The starting design was a 120-residue nanobody directed against the endoribonuclease YoeB. Its structures and binding outcomes, and those of every variant, were estimated by computation, and none was measured.

Target sequence: MNKVFTDIAWEDYLYWQTTDKKVLKKIHELIKDIERHGNEGLGKPEPLKYELEGLWSRRITPEHRLIYKFDDENIYILQCRGHYD

Starting nanobody: EVQLLESGGGEVQPGGSLRLSCAASGFTLSRYFMSWYRQAPGKQREWVSVIVLFGEINYAESVKGRFTISRDNAKNTLYLQMSSLRAEDTAVYYCARSNIFGGSLEPLSWGQGTLVTVKP

This is the structural model for those sequences.
Amino acid sequence: MNKVFTDIAWEDYLYWQTTDKKVLKKIHELIKDIERHGNEGLGKPEPLKYELEGLWSRRITPEHRLIYKFDDENIYILQCRGHYD
Amino acid sequence: EVQLLESGGGEVQPGGSLRLSCAASGFTLSRYFMSWYRQAPGKQREWVSVIVLFGEINYAESVKGRFTISRDNAKNTLYLQMSSLRAEDTAVYYCARSNIFGGSLEPLSWGQGTLVTVKP
């Protein structure tokens, strides 16, 4: 599947590449798991609500979330840095 | 330089319609979370609508079925078509560029607002 990053998500990705490669490795693991299992699997997948209904969240760390959606062709990465709670 | 400029506000009778515009410069509007908020006199600013990067559109319950968010990528402009306007829709309307923080939409850049007044 294609991986489509927003500008925000790409900046988050680059931040992790220079700041903490363990977090980056977790992001790769989650993206691979989305491709294989959709909205079930690693990182406690949860649907977002209200303004963001239609998007999903998976935990990267206690402090950071992967915000995504997918269709049959693409995984869309909207953010991968930021505190969910 | 990120800039957002709202226009199209004015006075209207109950049941009337208005179309708000938000001209964006310094970034490509369609590549960001774009939203409308409003602030009535004496109240806190509240979310109205959002258009998410890949076409997802969400509305506050108070405006569902009456307001329509859209964008024109060629003009780098966000719109809010408002219909069936009520007195409670009187507010300053703001365009915002946002990201996600804590599972919620977080506005980072604002326009200066455009006033909508629905006469009693």
């Amino acid at each position: 599947m294609n991986k489509v990053f927003t500008d925000i998500a790409w900046e988050d990705y680059l931040y992790w590449q220079t700041t903490d490669k363990k977090v980056l490795k977790k992001i790769h693991e989650l993206i691979k798991d989305i491709e294989r299992h959709g909205n079930e699997g690693l990182g406690k997948p949860e649907p977002l609500k209200y303004e963001l209904e239609g998007l999903w969240s998976r935990r990267i760390t206690p402090e950071h979330r992967l915000i995504y959606k997918f269709d049959d062709e693409n995984i869309y990465i909207l953010q991968c840095r930021g505190h969910y709670d | 330089e990120v800039q957002l400029l709202e226009s199209g506000g004015g006075e209207v009778q109950p049941g009337g319609s208005l179309r708000l515009s938000c001209a964006a410069s310094g970034f490509t509007l369609s590549r960001y979370f774009m939203s409308w908020y409003r602030q009535a006199p004496g109240k806190q600013r509240e979310w109205v609508s959002v258009i998410v990067l890949f076409g997802e559109i969400n509305y506050a319950e108070s405006v569902k079925g009456r307001f329509t968010i859209s964008r024109d990528n060629a003009k780098n402009t966000l719109y809010l078509q408002m219909s069936s306007l009520r007195a409670e829709d009187t507010a300053v309307y703001y365009c915002a560029r946002s990201n996600i923080f804590g599972g919620s939409l977080e506005p980072l850049s604002w326009g200066q607002g455009t006033l909508v007044t629905v006469k009693p």

Numbering runs sequentially along each chain, without an antibody scheme. In CDR1, R31 formed a salt bridge with target D7, while Y32 and F33 met target I8 and L78. In CDR2, L53 touched target T6, F54 covered target V4, T6, Y76 and L78, E56 paired with target K69, and N58 hydrogen-bonded to the target backbone at E51 and E53. In CDR3, I100 lay against target L52, I67 and Q79, F101 against target H83, and L105 against target E51. Framework W47 rested on target Y50 and E51.

## Trial 1: positions 100 and 105

With I100->L and L105->G, computed binding went down sharply. I100 had filled a largely hydrophobic site, and L105 had leaned on target E51. The variant could not be placed reliably, so altered branching and the lost side chain were both possible causes.

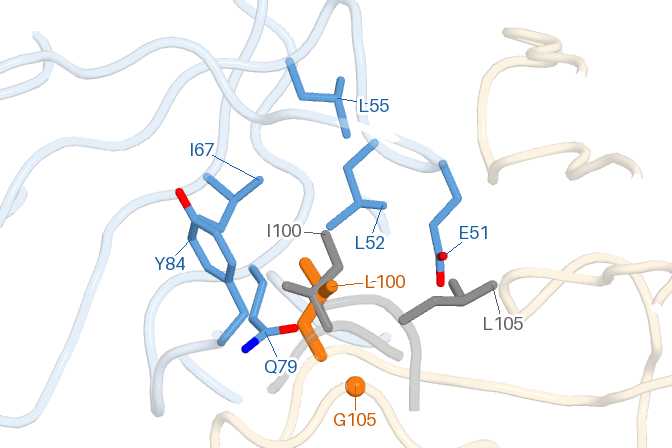
I100->L and L105->G near target E51, L52 and I67, with old side chains gray, new ones orange and target residues blue. Here and below, any dashes link polar atoms that lie close in one sampled model; the text follows the consensus of the predictions, so the two can differ.

## Trial 2: positions 58, 99 and 105

N58->V, N99->H and L105->Q greatly decreased predicted affinity, leaving no dependable pose. Valine cannot make the side-chain hydrogen bonds that N58 offered the target backbone, a plausible cost, although the other substitutions may have contributed.

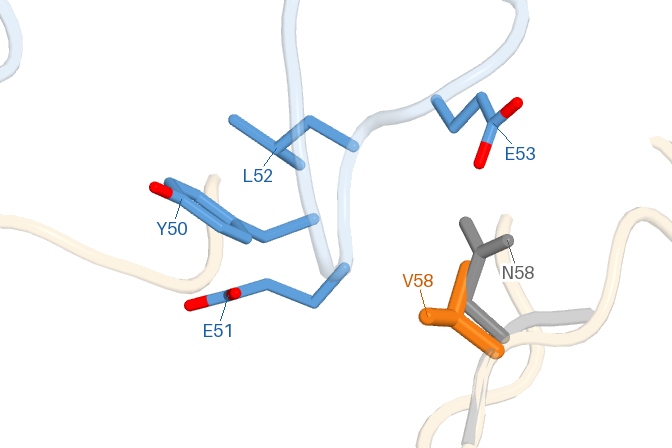
N58->V beside target E51 and E53.

## Trial 3: positions 31, 100 and 103

R31->K, I100->V and G103->V left computed binding about level. K31 touched target D7 without the salt bridge, V100 preserved packing against target L52 and I67, and V103 reached target L48 and R65. Gains and losses may have cancelled.

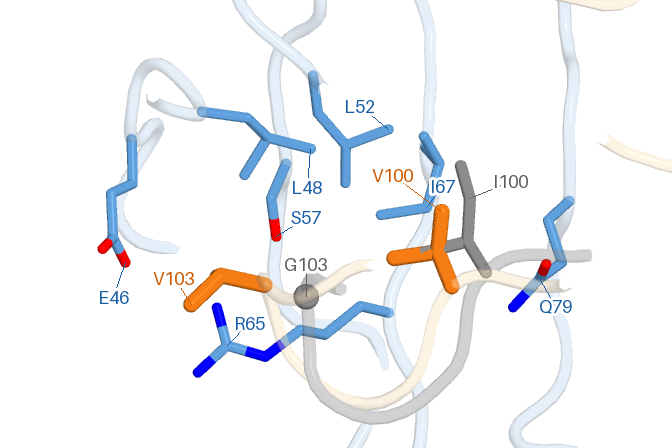
I100->V and G103->V among target L48, L52, R65 and I67.

## Trial 4: positions 32, 54 and 103

Predicted affinity held steady with Y32->V, F54->M and G103->M. V32 still met target I8, and M103 reached target L48. Of the target patch beneath F54, methionine retained only Y76, suggesting that the ring's coverage was dispensable or compensated.

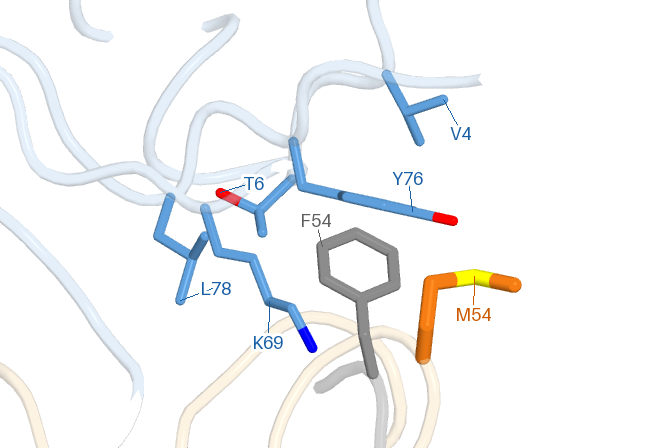
F54->M near target V4, T6, Y76 and L78.

## Trial 5: positions 58 and 104

After N58->H and S104->M, computed binding went down. S104 had only grazed target L52, whereas N58 had bonded to the target backbone. That made histidine the likelier cause, though the variant's placement was uncertain.

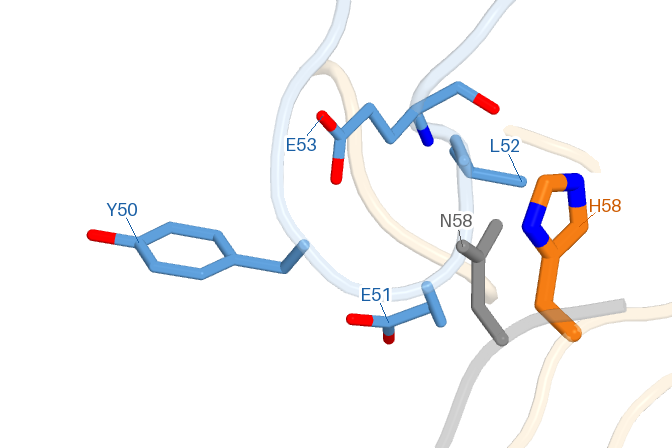
N58->H beside target E51 and E53.

## Trial 6: position 101

F101->N alone left predicted affinity essentially unchanged. Phenylalanine had packed against target H83, which asparagine scarcely reached, so this aromatic contact apparently contributed little.

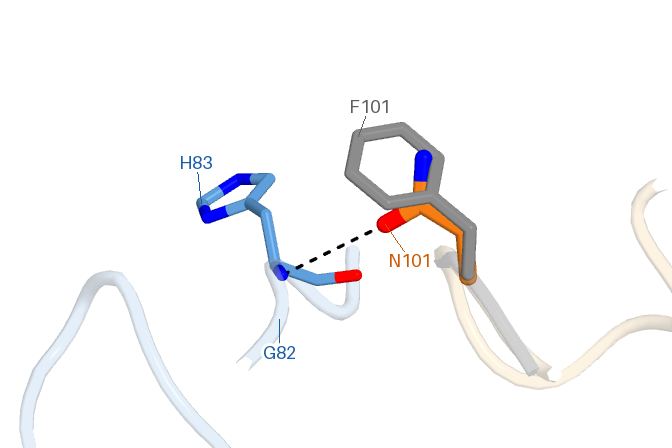
F101->N near target G82 and H83.

## Trial 7: positions 56 and 58

E56->D with N58->Y decreased predicted affinity. The shorter aspartate might have strained the salt bridge to target K69, and tyrosine might have been too bulky for the asparagine's site. No trustworthy pose emerged to distinguish these explanations.

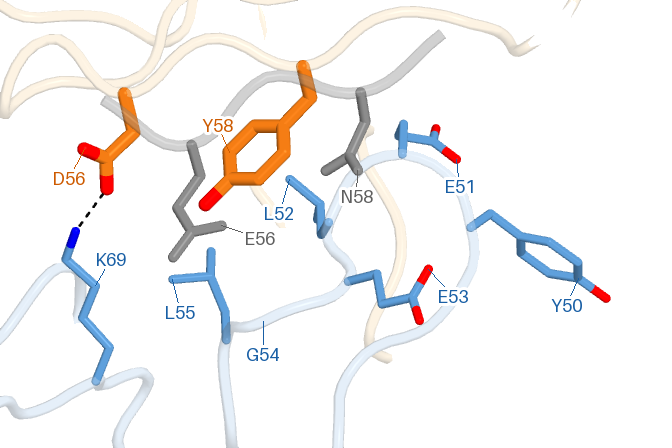
N58->Y and E56->D near target E51, E53 and K69.

## Trial 8: positions 33, 54 and 102

Computed binding went down with F33->D, F54->Y and G102->D. The new contacts were unresolved. F33 had rested on target L78, where burying a carboxylate would probably be costly. G102 had lacked a steady contact, but glycine can matter by permitting unusual loop conformations.

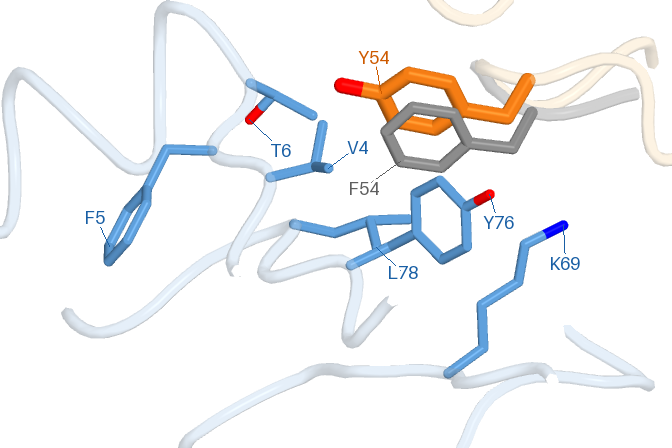
F54->Y near target V4, T6, Y76 and L78.

## Trial 9: position 103

G103->R made no appreciable difference to predicted affinity. Glycine had merely brushed target L52, while arginine formed a salt bridge with target E46 and met target L48 and Y84. The cost of desolvating and ordering a long, charged side chain may have offset these contacts.

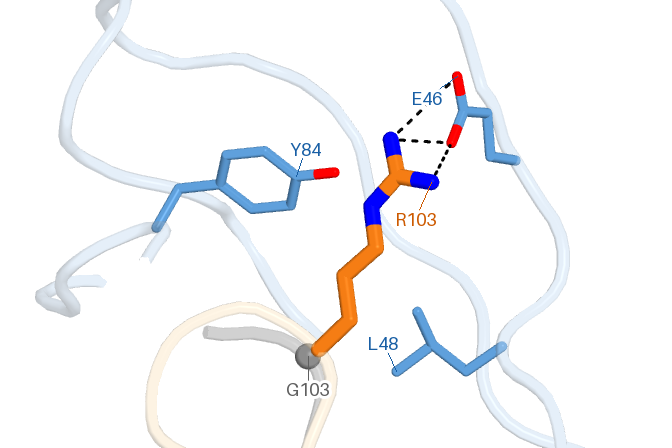
G103->R with target E46, L48 and Y84.

## Trial 10: positions 53, 58 and 100

Combining L53->Y, N58->H and I100->M sent computed binding down steeply. The original residues had engaged target T6, the backbone around E51, and the L52 and I67 site, respectively. Without a credible pose the causes could not be separated, although N58->H had accompanied a decrease before.

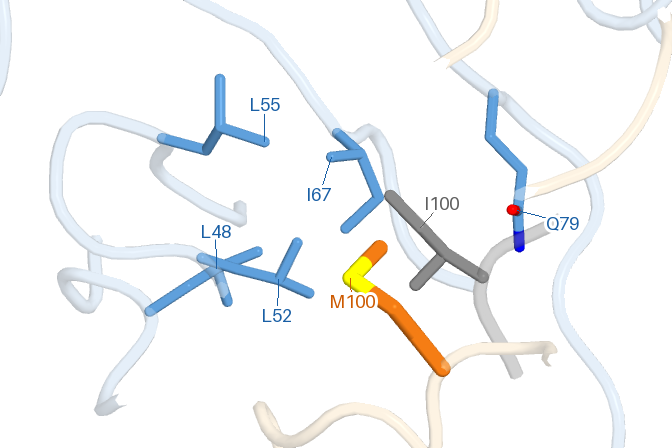
I100->M near target L52, I67 and Q79.

## Trial 11: positions 54 and 102

Predicted affinity decreased greatly with F54->R and G102->D, and the binding geometry became uncertain. Arginine may have suited F54's largely nonpolar patch poorly, especially near target K69. However, G102->D was shared with trial 8 and could have contributed to both losses.

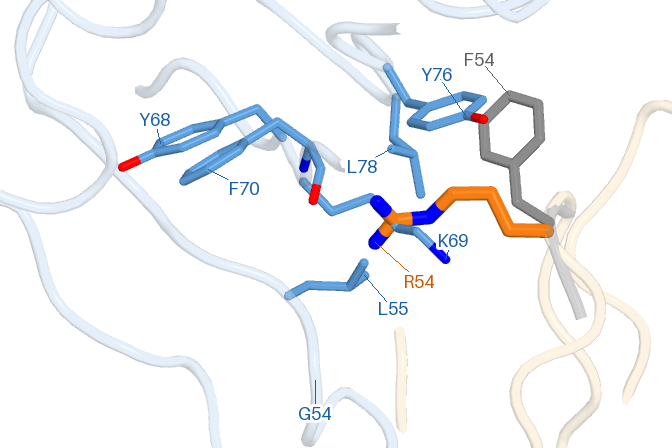
F54->R near target K69, Y76 and L78, with the variant laid onto the earlier pose.

## Trial 12: position 54

With F54->T alone, computed binding stayed about the same. Threonine gave up target V4, T6 and L78, kept Y76 and added K69. A large aromatic residue therefore seemed unnecessary here, and the starting design remained the running best.

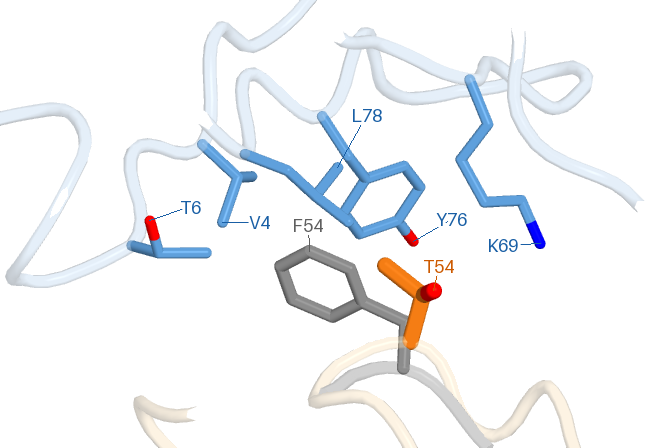
F54->T near target K69 and Y76.

## Trial 13: positions 56, 101 and 103

E56->I, F101->R and G103->L increased predicted affinity. I56 exchanged a salt bridge for packing against target G54, L55 and K69. Position 101 switched from target H83 to Y84, and L103 reached target E46 and L48. Elsewhere, F54 gained a backbone hydrogen bond to target K69 and L105 met target L52, while I100 lost its backbone hydrogen bond to target Q79.

Added nonpolar packing plausibly outweighed the salt bridge, since surface charges are already well satisfied by water. No substitution could be credited separately, and all three entered the running best.

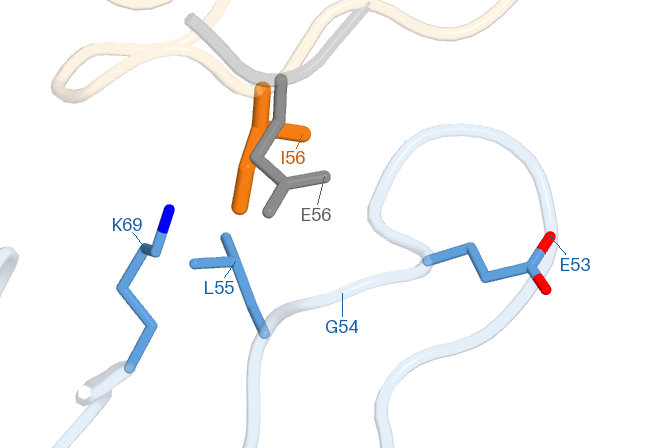
E56->I beside target G54, L55 and K69.

## Trial 14: positions 31 and 54

Computed binding went up with R31->Y and F54->Q. Tyrosine replaced the salt bridge to target D7 with packing across D7 and E11, one helical turn apart, and binder S30 gained a hydrogen bond to target D7. Q54 made no persistent contact, F33 shifted from target L78 to I8, and Y32 and V50 lost target I8 and E51. A better fit along the helix may have outweighed those losses. Both substitutions were carried forward.

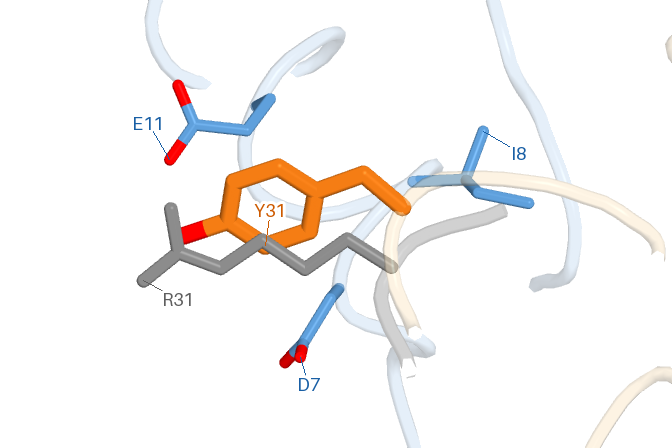
R31->Y by target D7, I8 and E11, with the old binder laid onto the new pose.

## Trial 15: positions 30, 33 and 99

S30->L, F33->M and N99->S left predicted affinity similar to that of the running best. L30 lost the hydrogen bond to target D7, M33 traded target I8 for L78, and S99 stayed peripheral. Binder Y32 picked up target D7 and I8, perhaps compensating. None of the substitutions was kept.

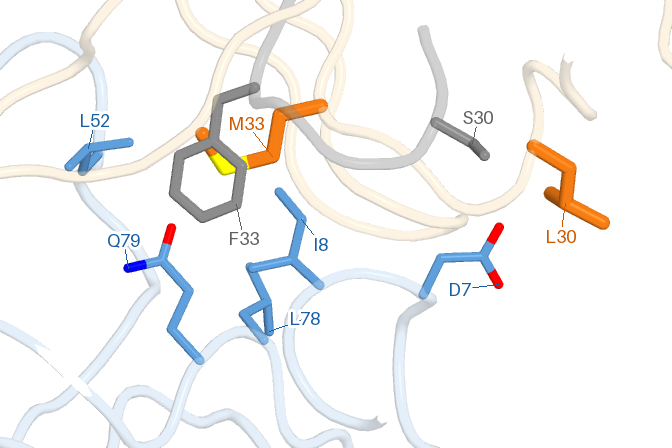
F33->M and S30->L near target D7, I8, L52 and L78.

## Trial 16: positions 31, 52 and 105

With Y31->R, V52->I and L105->F, computed binding went down. Arginine restored the salt bridge to target D7, but packing against target E11 and the S30 hydrogen bond disappeared. I52 and F105 kept their predecessors' partners, while I100 lost target I67 and regained its bond to target Q79. Poorer helix contact was one plausible cause.

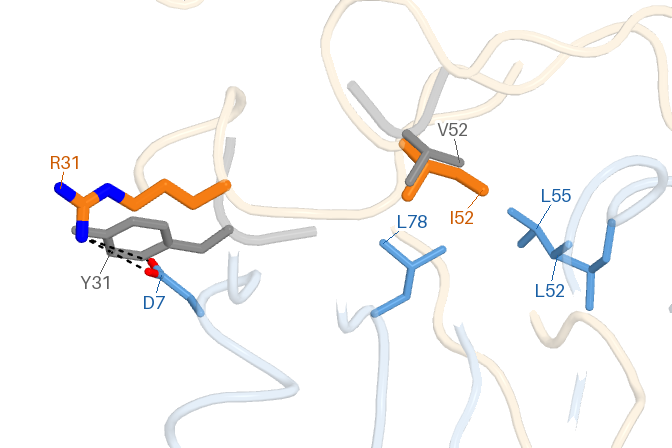
Y31->R and V52->I near target D7 and L78, with the old binder laid onto the new pose.

## Trial 17: positions 31, 56 and 101

Y31->R, I56->E and R101->F, all returns to starting residues, decreased predicted affinity sharply. Salt bridges to target D7 and K69 re-formed, yet the pose shifted, S30 lost target D7, and F101 found no lasting partner. The charge pairs apparently could not replace the contacts they displaced.

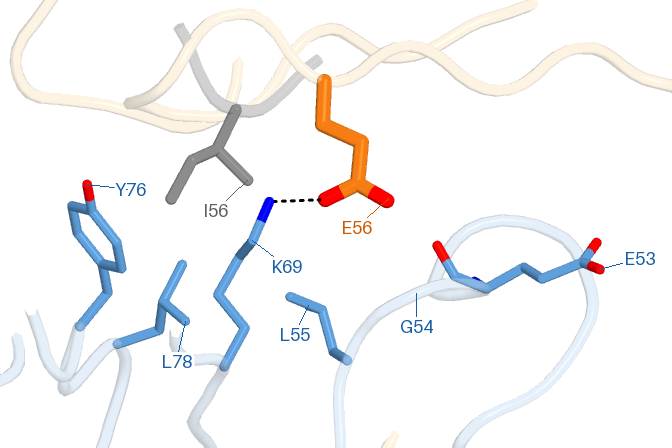
I56->E near target L55, K69 and Y76.

## Trial 18: position 53

L53->Y alone increased predicted affinity and joined the running best. Leucine had touched only target T6, whereas tyrosine spanned target V4, T6 and Y76, probably recovering surface vacated by F54. The same substitution had appeared in trial 10, with F54 present and different companions, so that decrease was a poor guide to its individual value.

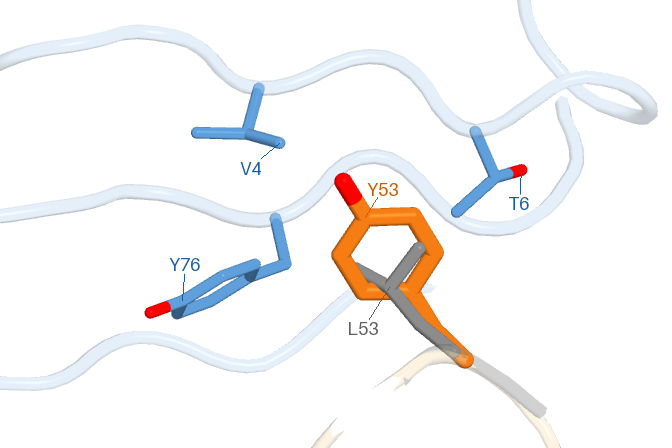
L53->Y against target V4, T6 and Y76.

## The resulting design

The overall best carried R31->Y, L53->Y, F54->Q, E56->I, F101->R and G103->L. Its predicted affinity was far above the start's, although the modelled interface was only moderately confident.

Final nanobody: EVQLLESGGGEVQPGGSLRLSCAASGFTLSYYFMSWYRQAPGKQREWVSVIVYQGIINYAESVKGRFTISRDNAKNTLYLQMSSLRAEDTAVYYCARSNIRGLSLEPLSWGQGTLVTVKP

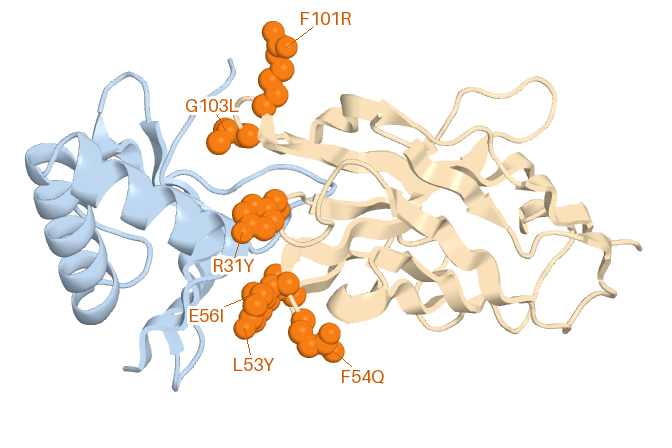
The final complex, with the target pale blue, the binder pale orange and side chains that differ from the start as orange spheres.

The predictions favored broad packing over salt bridges on this face of YoeB. Along the target helix, they favored binder Y31 against E11, with S30 bonding to target D7 and F33 meeting target I8. Over the strands, they favored an aromatic residue at binder position 53, the only individually isolated gain, and a hydrophobic one at 56. In CDR3, they favored a beta-branched residue at 100 against target L52 and I67, and leucines at 103 and 105 along the target loop from L48 to L52. The backbones of G102 and L103 bonded to those of target Y84 and K49, while position 101 and position 54 tolerated varied side chains.

The predictions argued for keeping binder N58, since every variant replacing it lost computed binding. They also argued against aspartate at 33 or 102, arginine at 54, leucine or methionine at 100, replacing L105, and restoring the charges at 31 and 56, though each of these cautions rested on combined substitutions.